# Antibody variants against Drosophila odorant-binding protein 56h

A phenylalanine on a loop stands out among the mostly aliphatic and polar residues of this site on Drosophila odorant-binding protein 56h. The rest of the site spans helices and loops, and the binder is an antibody Fv made of heavy and light variable domains. All structures and binding effects described here come from computation, and none is an experimental measurement.

Target sequence: MKSKFACILLFSCLISYVMAQKAEVAQQVVSCMTENGVTGEELNGLKSGDVKLEDVKDNVKCASQCVMAKLGFMNSKGVIQEDKVMDFFKDDPMKEQAEKALEACGSTTGANPCDTAFQIMVCLEKHVNDLMKA

Starting Fv: VH: EVQLVQSGAEVKKPGASVKVSCKASGYTFTDYIIHWVRQAPGQGLEWIGGIYPYKGRTKYRRKFQGRVTMTADTSTSTVYMELSSLRSEDTAVYYCTRQQVTGFDVSFAYWGQGTLVTVSS VL: DVQVTQSPSSLSASVGDRVTITCRSSQSITPYFLFSSLSWYLHKPGKAPQLLIYGASDRASGVPDRFSGSGSGTDFTLTISSLQPEDFATYYCLQQDWETGTFGQGTKVEIK

Predicted complex (target, then binder):
């Protein structure tokens, strides 16, 4: 399923891969976006470039944290749970890419847990895209 | 088994309001968005709006903004749609439907039986 | 506002015919983004709509394999490979994202 893992700002390539592996994850993503009041217009603006990353509001950032938390990949303080991420990928062909992405992005911090989650997802999207080119 | 059971038919006069209920069972009520769709006689299906019961967050089609109110009662697993300032063109069968998420896609997989609302003088 | 246009508005067909219905969305449907989705429904008077196809091409549970969906971007097609007596109904496409939806105007399939 070659292009199913298209990276988007809210969902890194790794998170998109996780969504493809478990049906319940997709519902959790919808719940997080709904809970935080994320609109389709906002995300379309980010995808098109009409909304710049620096102009992203807290609702999108908190939806990012919500998704990471529901997956068990981040705690409530915005700290990446690298052992839980690597356990998810332990027998997966993407294990090495996940490990390299965590090494590159796992120490990223922001102003608060929501901003931290968002900055990590932006980092993951950029970094994983670079690795997939190699 | 997912079930959506709607309240019975209503007859209303122009200018009144109607409140239709949709009782959900067979799943975790607060986890899924419930939408409302109607069909007027001789017309197609028309999306009205949806509600996320967990926080009561709603989204309405612009056409209905200001006339429709959706609410949820988590203690009874019931959503309500209230349509005010009724006109004869609001005569329709009103359906509730639960949003289904499958992979990267959404759809309306589960439907209530429909509620006929007739608006006549 | 997303606009969704179905074609034709109605058609007459015989049992055994191949039927093709098209759906065009004013907004491109991007796979794996915002749960941007295209689905197809069958609707008969007095009954609730029935999901036939989700994700543009995947059949819902219990839907016969004579129903197929295809397309991407803005243009989508529902095909009934060999029309059966129970298939005379009105068919709708639905464009959704995770919070909103827009139905096409419908295509009535009638007995010739």

Antibody residues carry the prefix H: for the heavy chain or L: for the light chain, and target residues have no prefix. Numbering is sequential along each chain and does not follow an antibody scheme. Each round compares a variant with the parent sequence, which is the best design up to that point.

## Heavy-chain loops CDR-H2 and CDR-H3

Round 1 changes H:Tyr52 to Arg in CDR-H2, and the variant underperforms the starting design in silico. An aromatic ring gives way to a long, flexible, positively charged side chain. Neither design can be placed reliably on the target, so no particular contact explains the decline. The parent sequence keeps the tyrosine.

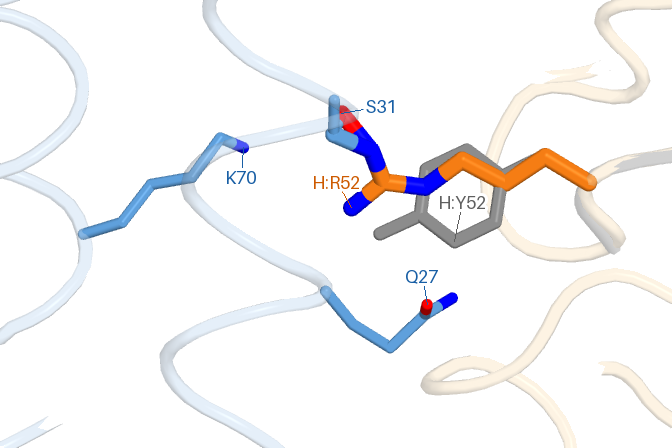
H:Tyr52 to Arg, with the old binder laid onto the new pose, the old side chain in gray, the new one in orange and target residues Gln27, Ser31 and Lys70 in blue. The close-ups each come from a single predicted structure, whose polar contacts are dashed; the text follows the consensus of the predictions, so the two can differ.

Round 2 changes H:Gln99 to Asn in CDR-H3, and the predicted effect is neutral. The amide is preserved on a side chain that is one methylene shorter. H:Asn99 only grazes Val30 on a target helix, and the uncertain pose of the parent sequence offers no contacts for comparison. The change is not kept.

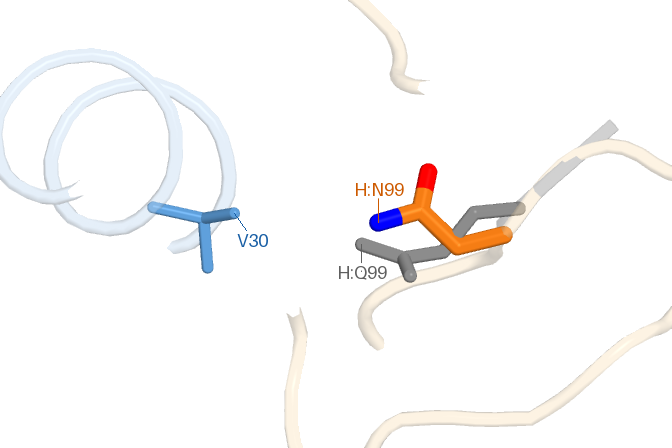
H:Gln99 to Asn, shown with target residue Val30.

Round 3 combines H:Tyr52 to Arg with H:Gly103 to Leu in CDR-H3, and the pair is predicted to weaken binding. Leucine adds bulk and restricts a backbone that glycine leaves flexible, but again there is no dependable pose to interpret. Both variants with H:Arg52 fall behind, which suggests that arginine suits this position poorly. The separate effect of the leucine is unknown, and both changes are dropped.

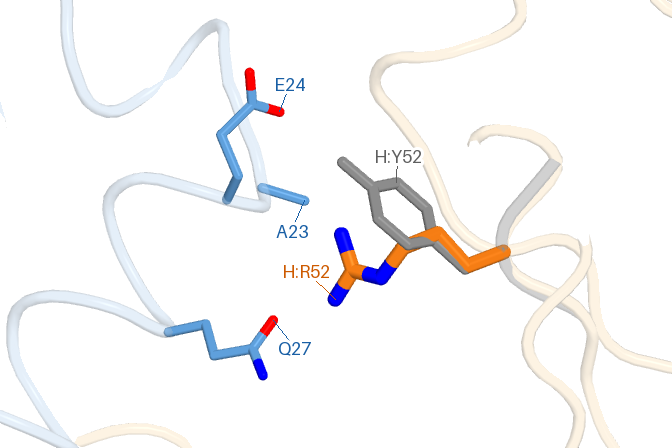
H:Tyr52 to Arg near target residues Ala23, Glu24 and Gln27, with the old binder superimposed on the new pose.

## CDR-L1, CDR-L3 and the surface around Val30

Round 4 changes L:Phe33 to Ser in CDR-L1 and L:Glu99 to Gln in CDR-L3, and the modelled interaction gets stronger. The Fv now takes a defined pose, with L:Ser33 brushing Lys47 and L:Gln99 lying at the edge of Val38, Thr39 and Gly40. Since neither makes substantial contact, the benefit may come from removing an awkward ring or an unfavorable negative charge. The two contributions cannot be separated, and both changes enter the parent sequence.

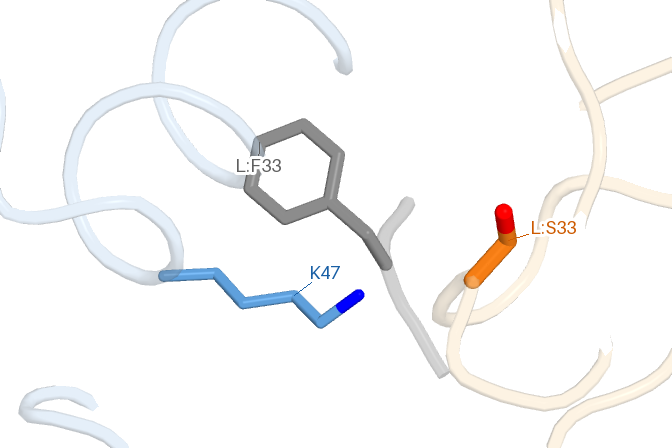
L:Phe33 to Ser beside target residue Lys47, with the old binder overlaid on the new pose.

Round 5 changes H:Gln99 to Leu, and the predicted effect is positive. Old and new side chains alike make only marginal contact with Gln27 and Val30, while elsewhere L:Trp98 gains a hydrogen bond to Thr34. Shortening the amide made little difference in round 2, so nonpolar character may be what helps, perhaps by settling the neighboring loops. The direct contacts do not establish this. H:Leu99 is carried forward.

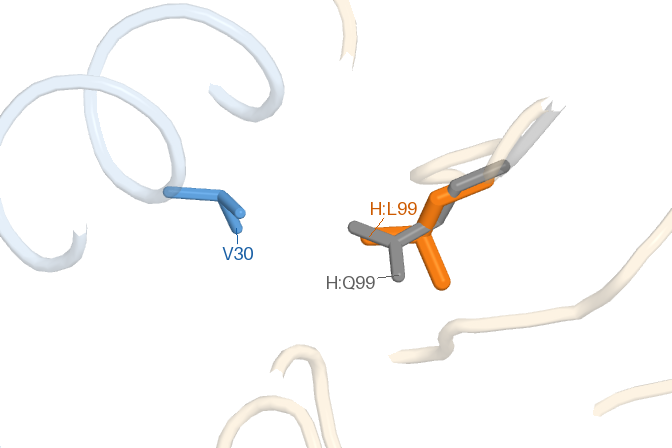
H:Gln99 to Leu, shown with target residue Val30.

Round 6 changes L:Trp98 to Met in CDR-L3, and the variant underperforms in silico by a wide margin. The tryptophan rests against Val30, Met33, Thr39, Gly40 and Leu43 and hydrogen-bonds to Thr34. With methionine, the complex no longer has a reliable pose. Methionine is hydrophobic but lacks the broad, rigid face and NH donor of the indole ring, so hydrophobicity alone appears insufficient here. The tryptophan stays.

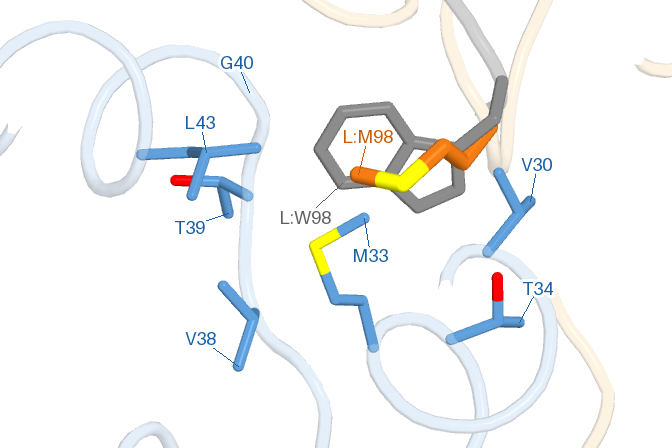
L:Trp98 to Met among target residues Val30, Met33, Thr34, Val38, Thr39, Gly40 and Leu43.

## The polar positions Glu35, Lys47 and Gln27

Round 7 changes H:Tyr54 to Phe in CDR-H2, leaving predicted binding about the same. Either ring lies against Glu35, which suggests that the tyrosine hydroxyl contributes little. L:Tyr32 also picks up packing against Phe5, without a net benefit. The parent sequence retains H:Tyr54.

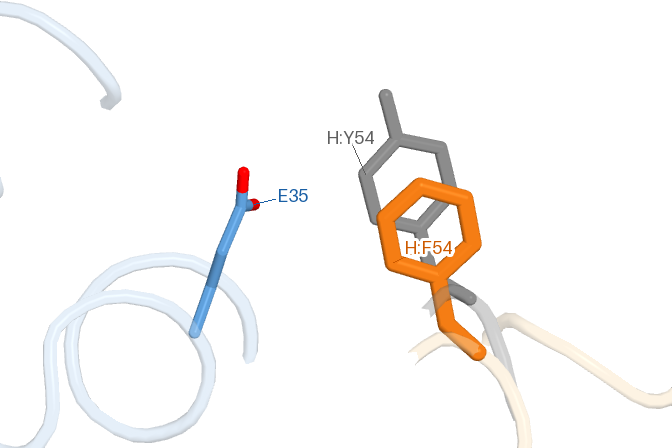
H:Tyr54 to Phe next to target residue Glu35.

Round 8 pairs H:Arg57 to Lys in CDR-H2 with L:Leu34 to Pro in CDR-L1, and the variant performs on a par with the parent sequence in silico. The arginine hydrogen-bonds to the backbone of Thr34, whereas lysine only skims Thr34 and Glu35. Proline preserves the packing of leucine against Ile8, Leu43 and Lys47 but loses Phe11. These losses are either minor or offset in a way the contacts do not show. Neither change is adopted.

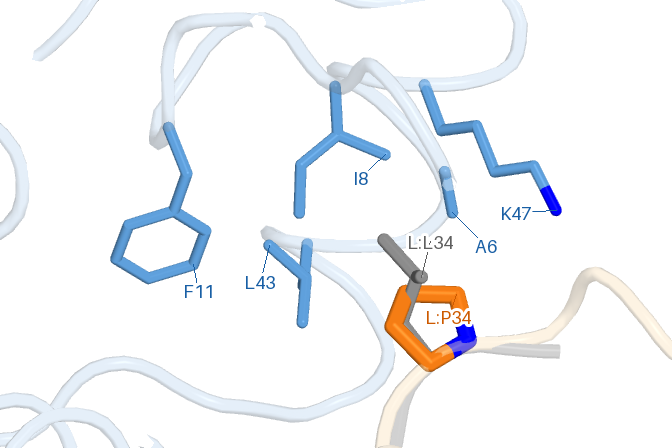
L:Leu34 to Pro with target residues Ala6, Ile8, Phe11, Leu43 and Lys47.

Round 9 changes L:Tyr32 to Asp in CDR-L1, which is predicted to strengthen binding. The tyrosine engages Lys47 through a backbone hydrogen bond. Aspartate keeps that bond, packs against the lysine and forms a salt bridge with it. Placing a carboxylate beside the target's positive charge is the likely source of the gain, and L:Asp32 joins the parent sequence.

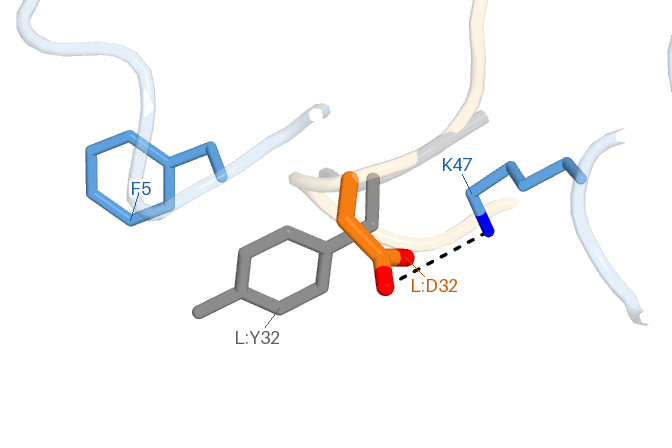
L:Tyr32 to Asp with target residues Phe5 and Lys47.

Round 10 changes H:Tyr32 to Leu in CDR-H1, and the modelled interaction holds steady. Leucine packs against Gln27 as tyrosine does, although the adjacent H:Asp31 loses its backbone hydrogen bond to that residue. An aromatic ring therefore seems unnecessary for covering this part of the helix. With no advantage, the change is set aside.

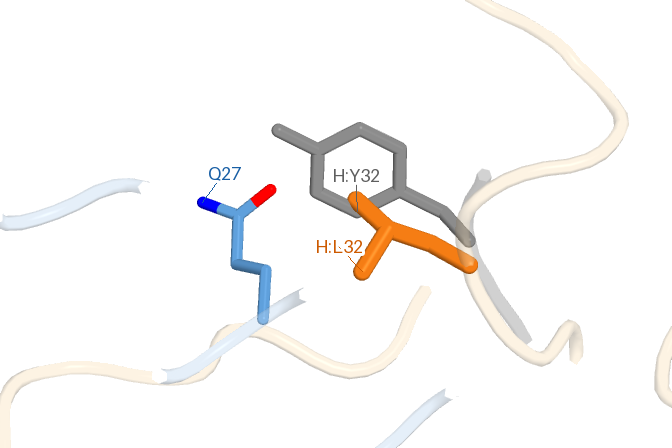
H:Tyr32 to Leu beside target residue Gln27.

Round 11 changes H:Arg57 to Thr, with no appreciable predicted effect. In the current parent sequence, arginine hydrogen-bonds to the backbone of Thr34 and Glu35 and leans on Glu35. The much shorter threonine hardly reaches Thr34. Together with round 8, this suggests that the arginine's bonds bring little net benefit, possibly because ordering and desolvating a long charged side chain has a cost. H:Arg57 remains.

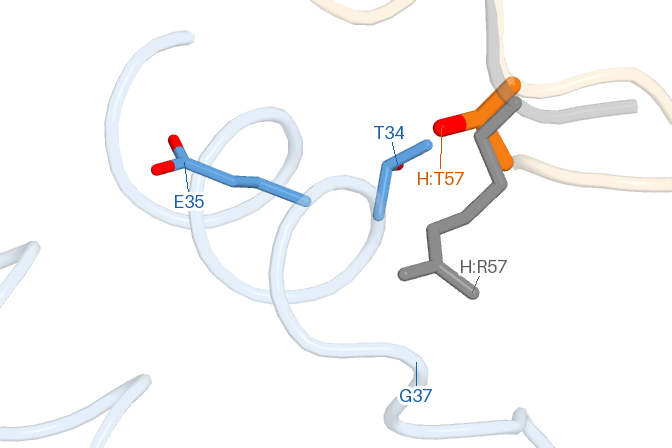
H:Arg57 to Thr with target residues Thr34, Glu35 and Gly37.

## Aromatic contacts around Thr34

Round 12 changes H:Phe104 to Tyr in CDR-H3 and L:Trp98 to Ser, and the predicted effect is negative. H:Phe104 packs against Met1, Ala6 and Met19, whereas the more polar tyrosine retains only Met19. L:Ser98 still hydrogen-bonds to Thr34 but gives up all the packing of the tryptophan.

The pose also shifts. H:Asp31 gains a salt bridge to Lys70, H:Tyr52 a hydrogen bond to the same lysine, and H:Val101 a backbone hydrogen bond to Gln27. Meanwhile, H:Asp31 loses its backbone bond to Gln27, H:Tyr52 comes away from Thr34, and H:Tyr54 from Glu35. Loss of the indole is a plausible cause in view of round 6, although H:Tyr104 may contribute. Both changes are discarded.

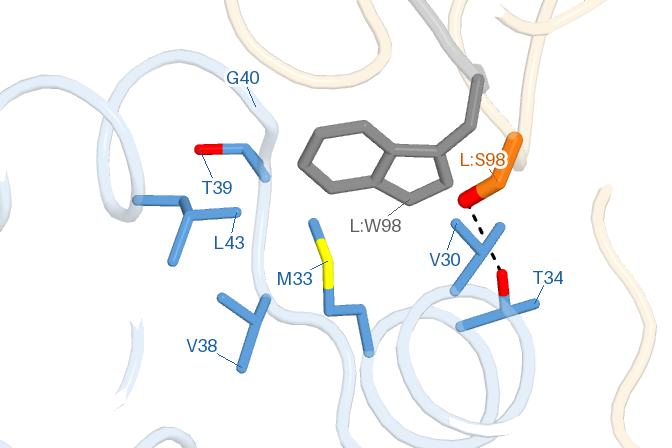
L:Trp98 to Ser among target residues Val30, Met33, Thr34, Val38, Thr39, Gly40 and Leu43.

Round 13 changes H:Tyr52 to Val and L:Asp32 to Ile, and the modelled interaction gets weaker. The smaller valine maintains packing against Thr34 and Glu35 but loses Ser31. Isoleucine keeps the backbone hydrogen bond to Lys47 and lies against Lys47 and Ser48, yet cannot form the salt bridge.

Elsewhere, H:Asp31 exchanges its backbone hydrogen bonds to Gln27 and Ser31 for a salt bridge with Lys70, and H:Val101 gains a backbone hydrogen bond to Gln27. The missing ring, the missing charge or both could account for the decline. The parent sequence is unchanged.

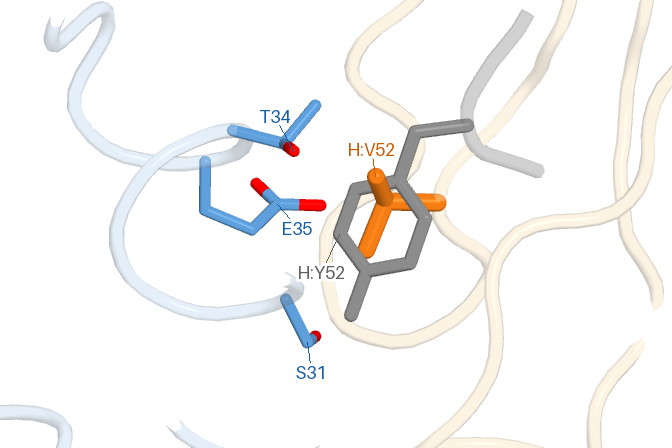
H:Tyr52 to Val with target residues Ser31, Thr34 and Glu35.

## CDR-L1 and the helix bearing Asn44 and Lys47

Round 14 changes L:Asp32 to Asn, and the variant underperforms in silico. Asparagine is nearly the same size as aspartate but is uncharged. The backbone hydrogen bond to Lys47 survives, while the salt bridge and packing disappear, and new packing of H:Arg57 against Thr34 does not compensate. This close comparison points to the negative charge as the useful feature, consistent with the tyrosine and isoleucine variants. L:Asp32 is retained.

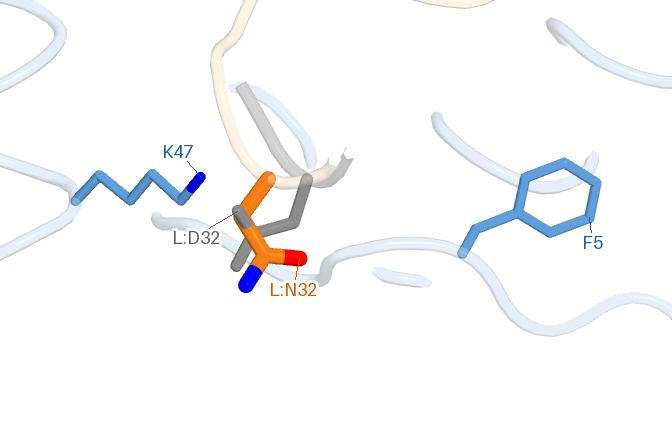
L:Asp32 to Asn with target residues Phe5 and Lys47.

Round 15 changes L:Ser36 to Leu in CDR-L1, and binding is predicted to strengthen. Serine has no persistent contact with the target, and leucine touches Asn44 only lightly. Nearby, however, L:Leu34 gains a backbone hydrogen bond to Asn44. The larger side chain may therefore act indirectly, by positioning the loop against the helix. L:Leu36 is carried forward.

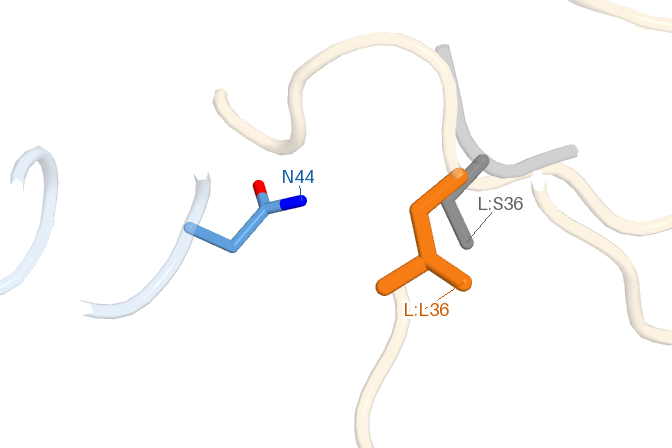
L:Ser36 to Leu beside target residue Asn44.

## The interface as a whole

The best design overall is the round 15 variant, which combines H:Gln99 to Leu, L:Tyr32 to Asp, L:Phe33 to Ser, L:Ser36 to Leu and L:Glu99 to Gln. It far outperforms the starting design in silico, although confidence in its predicted interface is only moderate.

Final Fv: VH: EVQLVQSGAEVKKPGASVKVSCKASGYTFTDYIIHWVRQAPGQGLEWIGGIYPYKGRTKYRRKFQGRVTMTADTSTSTVYMELSSLRSEDTAVYYCTRLQVTGFDVSFAYWGQGTLVTVSS VL: DVQVTQSPSSLSASVGDRVTITCRSSQSITPDSLFLSLSWYLHKPGKAPQLLIYGASDRASGVPDRFSGSGSGTDFTLTISSLQPEDFATYYCLQQDWQTGTFGQGTKVEIK

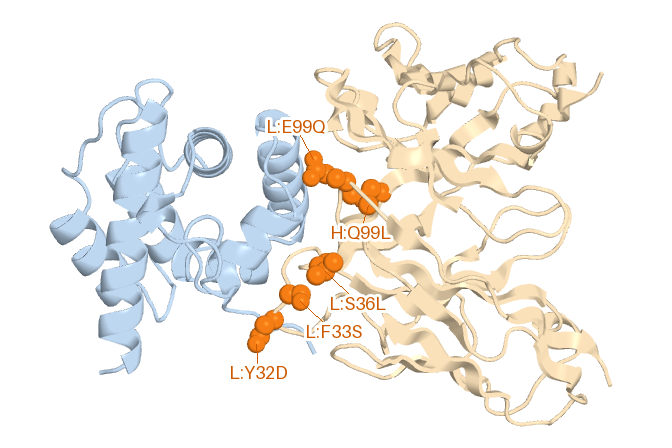
The whole final complex, with the target in pale blue, the binder in pale orange and the side chains that differ from the start as orange spheres.

The predictions favor a binder that covers the target's nonpolar surface with large side chains. The clearest case is L:Trp98, which spreads over Val30, Met33, Thr39, Gly40 and Leu43 while hydrogen-bonding to Thr34. L:Leu34 covers Ile8, Phe11 and Leu43, H:Phe104 meets Met19, and the ring of H:Tyr52 lies along Ser31, Thr34 and Glu35. Other modelled contacts are untested by substitution, including L:Phe35 against Phe11, Met19, Val29, Val30 and Met33, H:Val101 against Ala26, Gln27 and Val30, and H:Ile33 against Thr34.

Around this core, the predictions favor an acidic side chain, L:Asp32, opposite Lys47. The model also pairs H:Lys55 with Glu35 and H:Asp105 with Lys2, though neither is varied. H:Leu99, L:Leu36 and the combination of L:Ser33 with L:Gln99 are preferred despite little direct contact, whereas H:Tyr32, H:Tyr54 and H:Arg57 tolerate the replacements tried. The predictions argue against trading L:Trp98 for a smaller side chain, removing the charge of L:Asp32, or putting arginine in place of H:Tyr52.